Q: The target is an S100/CaBP-9k-type calcium-binding subdomain protein from Oryzias melastigma.

Target sequence: MVELSSLEKAINSVVTQFHSAAGGGSTMNSSQFKDMLSKELPLLGKTVESEDGMAKVMQQMGVKSGENISFENFWKLFNNQAVELFKTMYKEKSPKCNCLLQ

Starting design, a 92-residue minibinder: SLSPKEKFREKIEEAKEAVKEVEKEAKEKGIDEEIVENYKYSIIFILFEKAIEYIRNASKEEAEEIREEFLDAGEEIVGGKNIREILKRLFQ

Predicted structure:
């Protein structure tokens, strides 16, 4: 049995969810995405049932029309505010933290 | 002008420095370790996005080197025995 640290668990969770939904592929299509949401995040799953809701979620992930969902797109749904919080804390003292995000 | 691999190495060094600064400030200000872990989590995926960006402009040989450097950075930033194998799955 593999023991994961708290941070390893968080990263593994997002990576595993993506690969499961994508059927082991490098991207998932909108149908696979919708299926994953209906199982794992039912409230968001309801939002994407409409074309308008799906378009908004795809825009949030940065997915262009007609394109599949890459991991880069996918992780943005689970992005947290920790980077923005530390940017606020460091803005006046550590400009290098801000350079990474650009 | 810098090669894709050299550009990525710069981003790795920026990320390592940023994490060290965040860890230092968190200790000094008593910031919860969970917040620092969330920062590292975001940094790893930002680095992955940069790796993919530079790989698109790299030769096959450079692309392999960029992938390895990302995995090395993940081990250094996250620690833990399993992170390299977890992150390898991003390139499958």
């Amino acid at each position: 049995m593999v023991e994961l640290s708290s941070l390893e668990k968080a990263i593994n969770s997002v990576v595993t969810q993506f690969h499961s939904a994508a059927g082991g592929g490098s991207t998932m299509n909108s149908s696979q995405f919708k299926d994953m949401l209906s199982k794992e995040l039912p409230l968001l799953g309801k939002t994407v049932e409409s074309e308008d809701g799906m378009a908004k979620v795809m825009q949030q992930m940065g997915v262009k029309s007609g394109e599949n969902i890459s991991f880069e797109n996918f992780w943005k749904l689970f992005n947290n505010q920790a980077v923005e919080l530390f940017k606020t804390m460091y803005k006046e003292k550590s400009p290098k933290c801000n350079c990474l995000l650009q | 002008s810098l090669s894709p691999k050299e550009k990525f190495r710069e981003k790795i060094e920026e990320a390592k420095e940023a994490v060290k600064e965040v860890e230092k400030e968190a200790k000094e200000k008593g910031i919860d370790e969970e917040i620092v872990e969330n920062y590292k989590y975001s940094i790893i995926f930002i680095l992955f996005e940069k790796a993919i960006e530079y790989i698109r402009n790299a030769s096959k040989e450079e692309a392999e080197e960029i992938r390895e450097e990302f995995l090395d950075a993940g081990e250094e930033i996250v620690g833990g025995k399993n992170i390299r194998e977890i992150l390898k799955r991003l390139f499958q």

How does the binder sit?

A: Structures and binding changes here are all computed, with none measured in a lab. Binder helix 2 lays Y41, F45 and F48 across a largely hydrophobic surface that includes target I11, V14, F71 and W75. In helix 4, binder N82 hydrogen-bonds to target E8, while I86, R89 and L90 follow the target helix toward H19. Binder helix 1 reaches target F86 and Y90. Each variant is compared with the parent sequence, the best design up to that point.

Q: What happens with I31T, I44F and E49K?

A: Predicted affinity decreases. In the parent, loop residue I31 rests on target M89, and in helix 2, I44 grazes target I11 while E49 hydrogen-bonds to target W75. The variant has no reliable placement, so its new contacts are unknown.

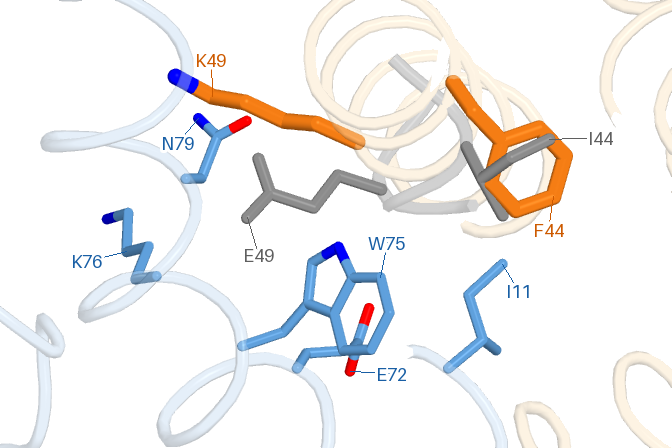
E49K and I44F near target I11, E72 and W75, with old side chains gray, new ones orange and target residues blue. Each close-up shows one of several predicted models, with close polar atoms joined by dashes; some don't hold up in repeat predictions, and the text doesn't count them.

Q: What about A26Q with I86W?

A: The modelled interaction gets much weaker, and no dependable pose emerges. Binder A26, in helix 1, has no stable contact to lose, but I86 fits against target E8, I11 and N12. Tryptophan may be too bulky there.

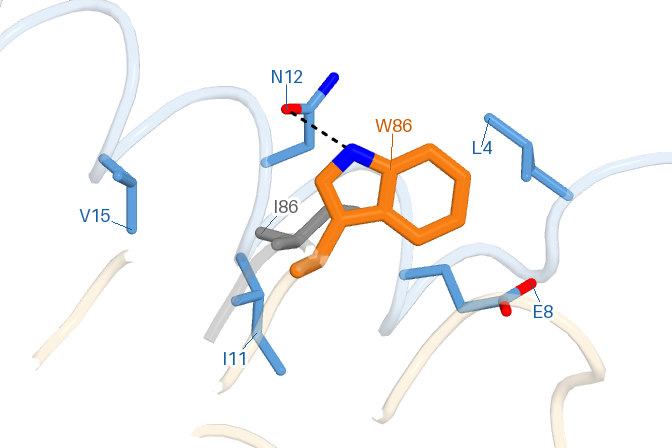
I86W beside target E8, I11 and N12.

Q: And E21R, F45L and I86R?

A: These are predicted to diminish binding sharply, leaving the pose uncertain. Binder E21, in helix 1, only brushes target C97. Leucine shrinks the F45 side chain that covers target I11, V15, F71 and W75, and arginine brings charge to the I86 packing site. Either could be costly.

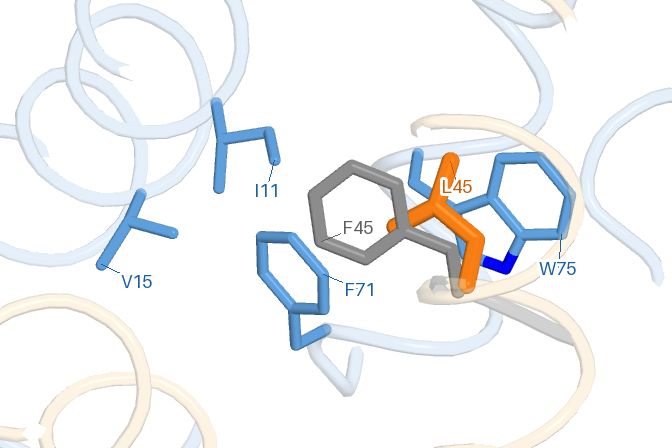
F45L among target I11, V15, F71 and W75, with the variant laid onto the earlier design's pose.

Q: How do A15K, I44L and R89E fare?

A: The variant is expected to be a far weaker binder. Binder A15 (helix 1) and I44 hardly meet the target, whereas R89 lies on target V15 and H19 and hydrogen-bonds to T16. Shorter, oppositely charged glutamate may not keep those contacts, though there is no trustworthy pose to check.

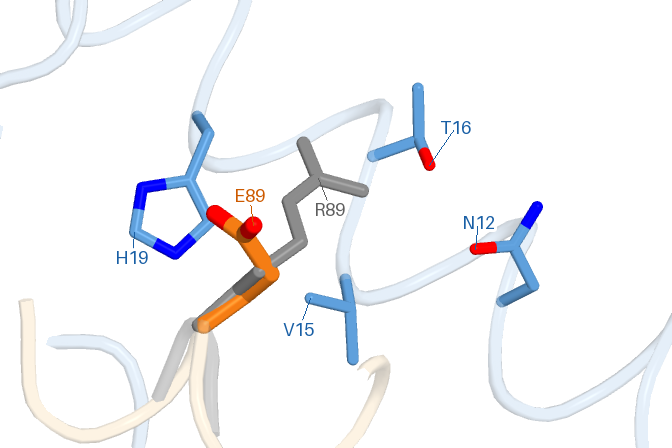
R89E near target V15, T16 and H19, with the variant overlaid on the earlier design's pose.

Q: What if R89K is paired with K50F?

A: The modelled interaction weakens, and the placement is unclear. Binder K50, in helix 2, only skims target L100 and Q102. Lysine at 89 keeps the charge, so arginine's reach and hydrogen bonding may matter, but K50F could also be responsible.

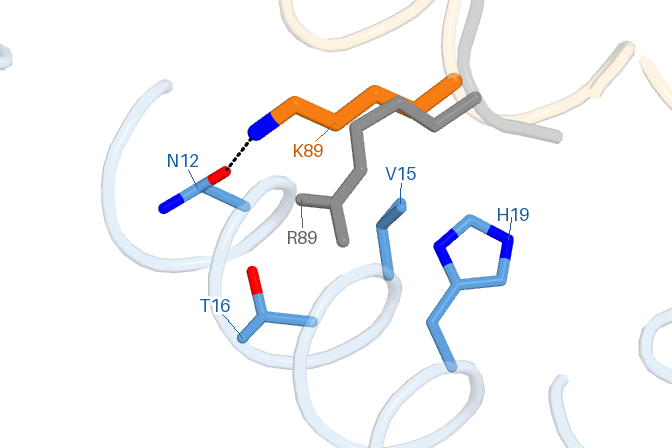
R89K beside target V15, T16 and H19.

Q: What do Y41K, F45Y and V78L do?

A: Predicted affinity falls steeply, with no reliable pose. All three alter hydrophobic contacts: binder Y41 on target A10, I11 and V14, F45 beside it, and V78, in helix 3, on target L7. Lysine seems poorly suited to that surface, but the effects cannot be separated.

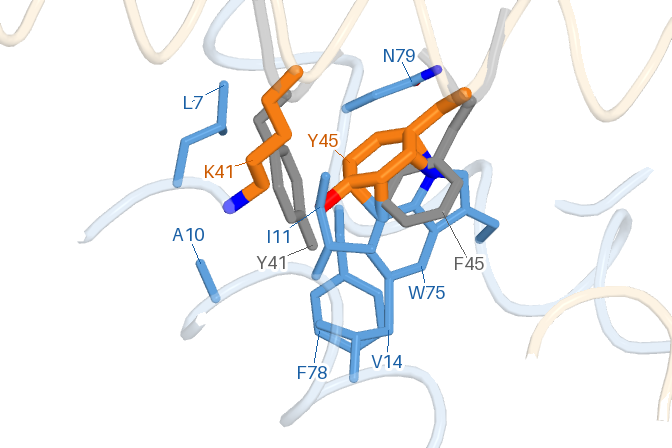
F45Y and Y41K near target A10, I11, V14 and W75.

Q: And N38K with K81E?

A: This pair is predicted to diminish binding. Binder N38, in helix 2, touches target N80, and the backbone of loop residue K81 hydrogen-bonds to target E8. Glutamate might repel E8, although the variant's pose is too uncertain to tell.

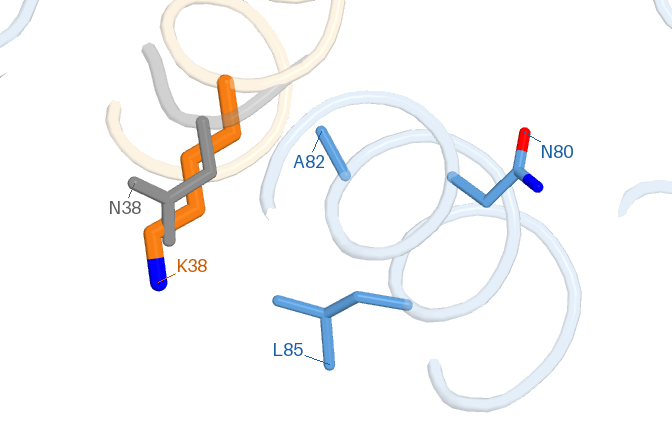
N38K near target N80, A82 and L85.

Q: How about A18V and L90F?

A: The modelled interaction gets stronger. In binder helix 1, A18 scarcely reaches target C97, while valine packs against target F86 and Y90, contacts that binder V22 and E25 give up. Phenylalanine at binder 90 keeps target V15 and F71 and adds I11, plausibly filling the hydrophobic patch better. Both replacements enter the parent sequence.

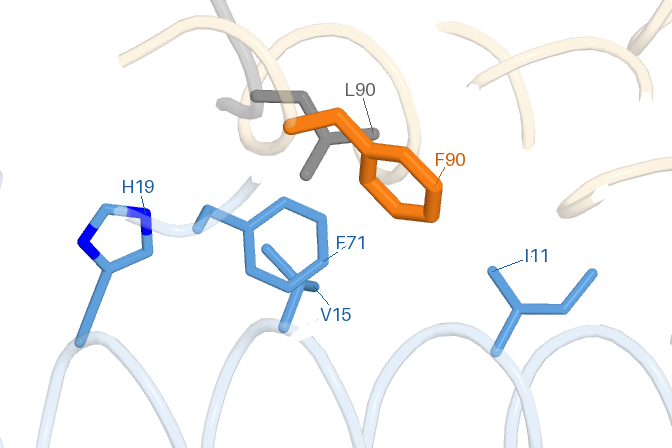
L90F among target I11, V15, H19 and F71.

Q: What follows from F45I, E49N and K50I?

A: Predicted affinity decreases. Binder residue 45 leaves target I11 and V14 for F78, N79 and A82, keeping W75. Binder N49 gains a hydrogen bond to target N79, but I50 loses lysine's bond to the target Q102 backbone. That loss, or the missing ring at 45, may outweigh the gains.

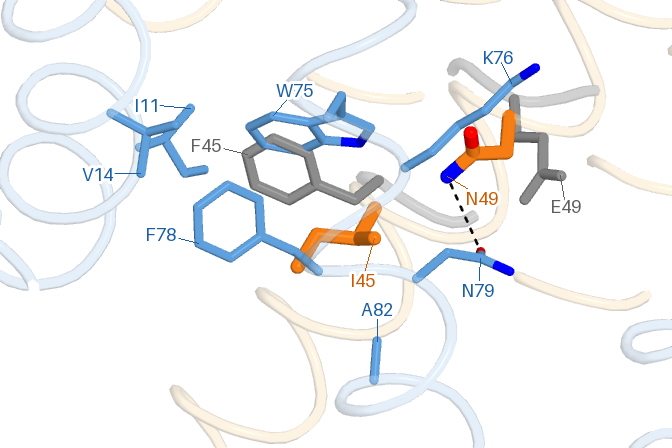
F45I and E49N near target I11, W75, N79 and A82.

Q: And F45Y together with I46F?

A: These are predicted to boost binding. Binder Y45 also leaves target I11 and V14, but lies along E72, W75, K76 and N79 and hydrogen-bonds to the E72 backbone. A ring with a hydroxyl seems to suit this partly polar patch, so the earlier setback involving F45Y may reflect its companions. Next door, F46 only grazes target L100, where isoleucine packed on F86, L100 and L101. Binder E25 and K29 gain hydrogen bonds around target Y90, K93 and S94. Both replacements carry forward.

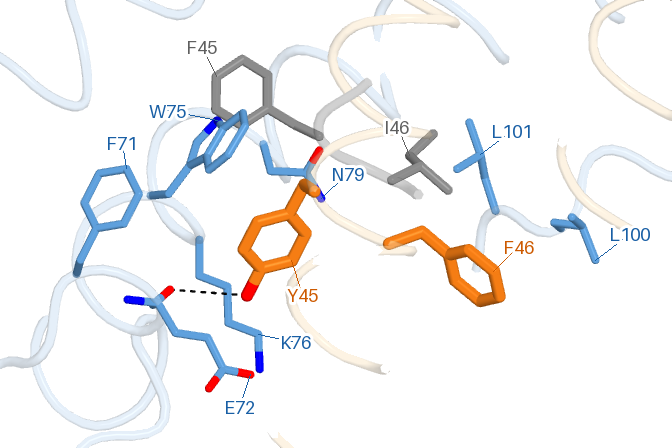
F45Y and I46F with target E72, W75, N79 and L100.

Q: What about E21L and F46W?

A: The variant is expected to be a much weaker binder. Binder position 21 has no lasting contact either way, and tryptophan at 46 engages target L100 more than phenylalanine does. Binder N38 loses its hold on target A82, but the contacts do not readily explain so large a drop.

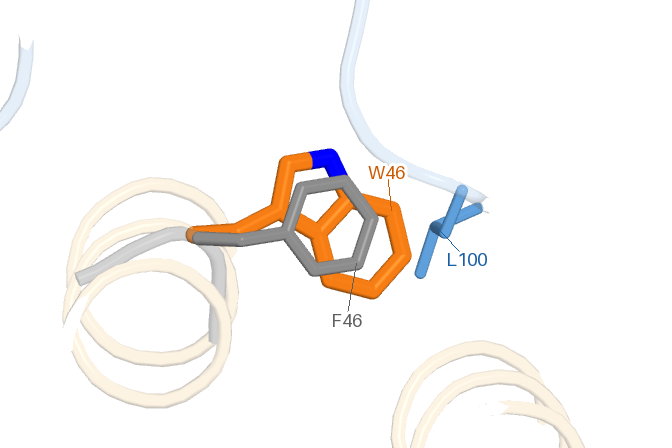
F46W beside target L100.

Q: How do V18A and Y41K compare with the parent?

A: The modelled interaction gets weaker. Binder Y41 packs on target L7, A10, I11, W75 and A82 and hydrogen-bonds to W75, while lysine makes only glancing contact, probably because its charge fits this nonpolar site poorly. Alanine at binder 18 also loosens valine's packing, which in this parent is against target C99 and L100.

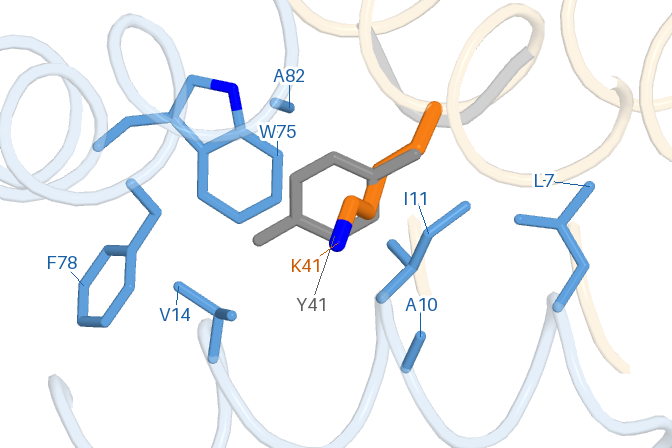
Y41K among target L7, A10, I11, W75 and A82.

Q: What happens with A15Q, V18T and I86P?

A: Predicted affinity drops heavily, and no credible pose remains. Binder A15 is marginal at target L100, and threonine adds polarity where V18 meets target C99 and L100. Proline probably distorts helix 4, where I86 contacts target E8, I11 and N12.

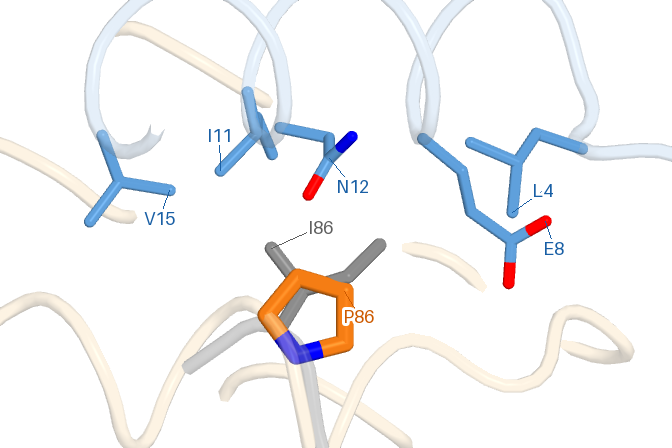
I86P near target E8, I11 and N12, with the variant laid onto the earlier design's pose.

Q: And I43M with L87Y?

A: They are predicted to diminish binding greatly. Binder I43, in helix 2, rests on target L100, and L87, in helix 4, just brushes target I11. Tyrosine might crowd the binder's own core, but without a reliable pose the cause stays open.

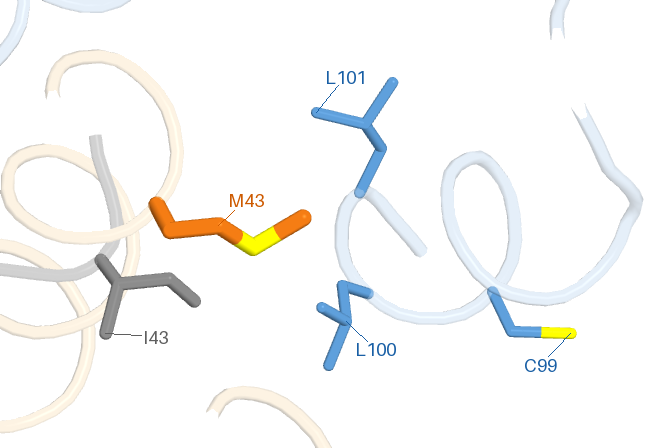
I43M beside target C99, L100 and L101.

Q: What do V18A, Y41M and E49Q give?

A: Predicted affinity increases. Flexible, nonpolar methionine at binder 41 keeps target L7, A10, I11 and W75 despite losing the hydrogen bond. Binder E49 sits close to the like-charged target E72, and glutamine replaces that likely repulsion with a hydrogen bond. Binder A18 retains target C99 and L100 here, suggesting that lysine was the greater problem in the earlier V18A variant. No replacement can be credited alone, and all three join the parent sequence.

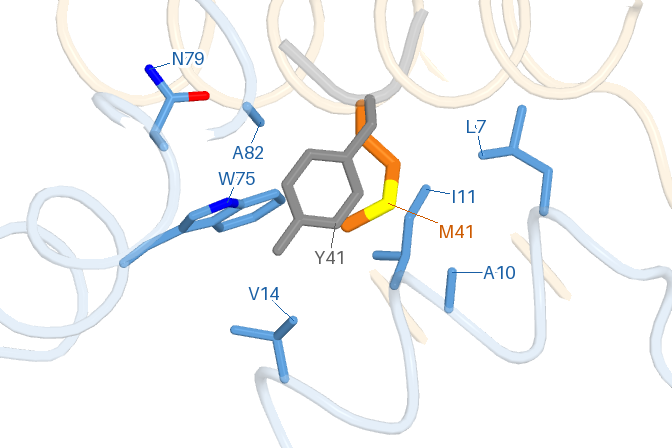
Y41M among target L7, A10, I11 and W75.

Q: How about E25I, G30D and F48Y?

A: The variant is expected to be a weaker binder. Isoleucine at binder 25 packs on target F86, Y90 and K93 but forfeits glutamate's hydrogen bond to S94, which may matter. In the binder loop, D30 loses glycine's faint touch on target K93, while Y48 keeps phenylalanine's contacts with target F71 and E72.

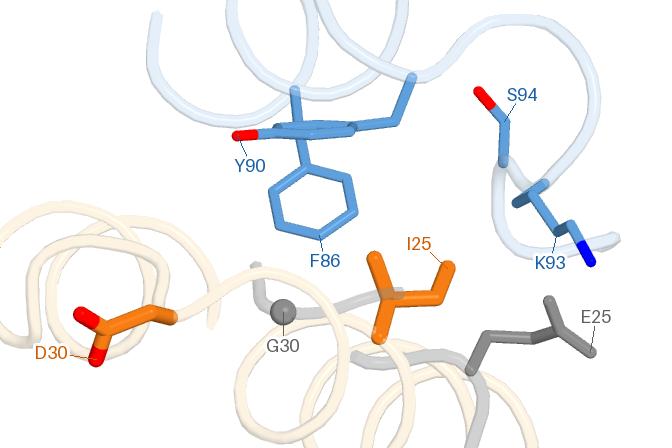
E25I and G30D near target F86, Y90, K93 and S94.

Q: And A18F, Y39W and K81E?

A: The modelled interaction becomes far weaker. Binder F18 keeps target L100 but loses C99. In helix 2, W39 keeps target F86 but loses tyrosine's packing on C99 and L101 and its bond to the C99 backbone. The larger rings may displace the target's tail. Binder E81 also trades the backbone bond to target E8 for contact with V2.

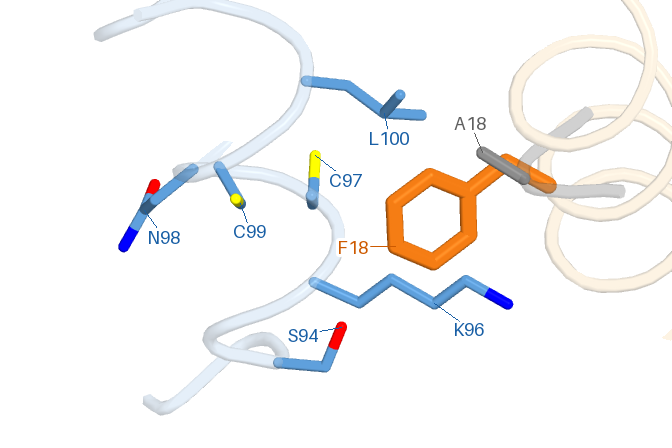
A18F beside target C97, C99 and L100.

Q: Which design comes out best overall?

A: The one carrying Y41M, F45Y, I46F, E49Q and L90F, with alanine restored at 18. It is expected to be a much stronger binder than the start, and its interface is modelled with confidence.

Final sequence: SLSPKEKFREKIEEAKEAVKEVEKEAKEKGIDEEIVENYKMSIIYFLFQKAIEYIRNASKEEAEEIREEFLDAGEEIVGGKNIREILKRFFQ

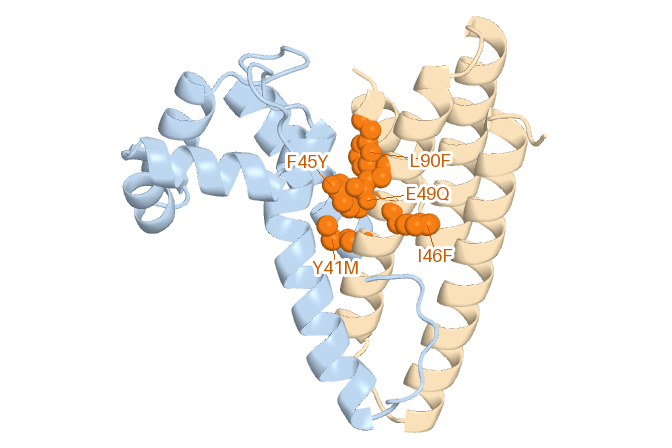
The final complex, with the target pale blue, the binder pale orange and side chains that differ from the start as orange spheres.

Q: What does this target want from a binder?

A: The predictions favor hydrophobic coverage of target L7, I11, V15, F71 and W75, supplied by binder M41, F48, V78, I86 and F90. At target E72, they favor uncharged hydrogen-bonding partners, as in binder Y45 and Q49. Binder N82 and R89 add polar anchors at target E8 and T16. Against the target's tail, C99 to L101, the favored arrangement is a small residue at binder 18 with Y39 and I43, while binder E25 bonds to target S94.

Because replacements come in groups, the cautions are inferences. The predictions argue against lysine at binder 41, glutamate at 81, large rings at 18, tryptophan at 39 or 46, and aliphatic side chains at 45. They also favor leaving binder I86 and R89 alone, since every variant that changes either has lower predicted affinity.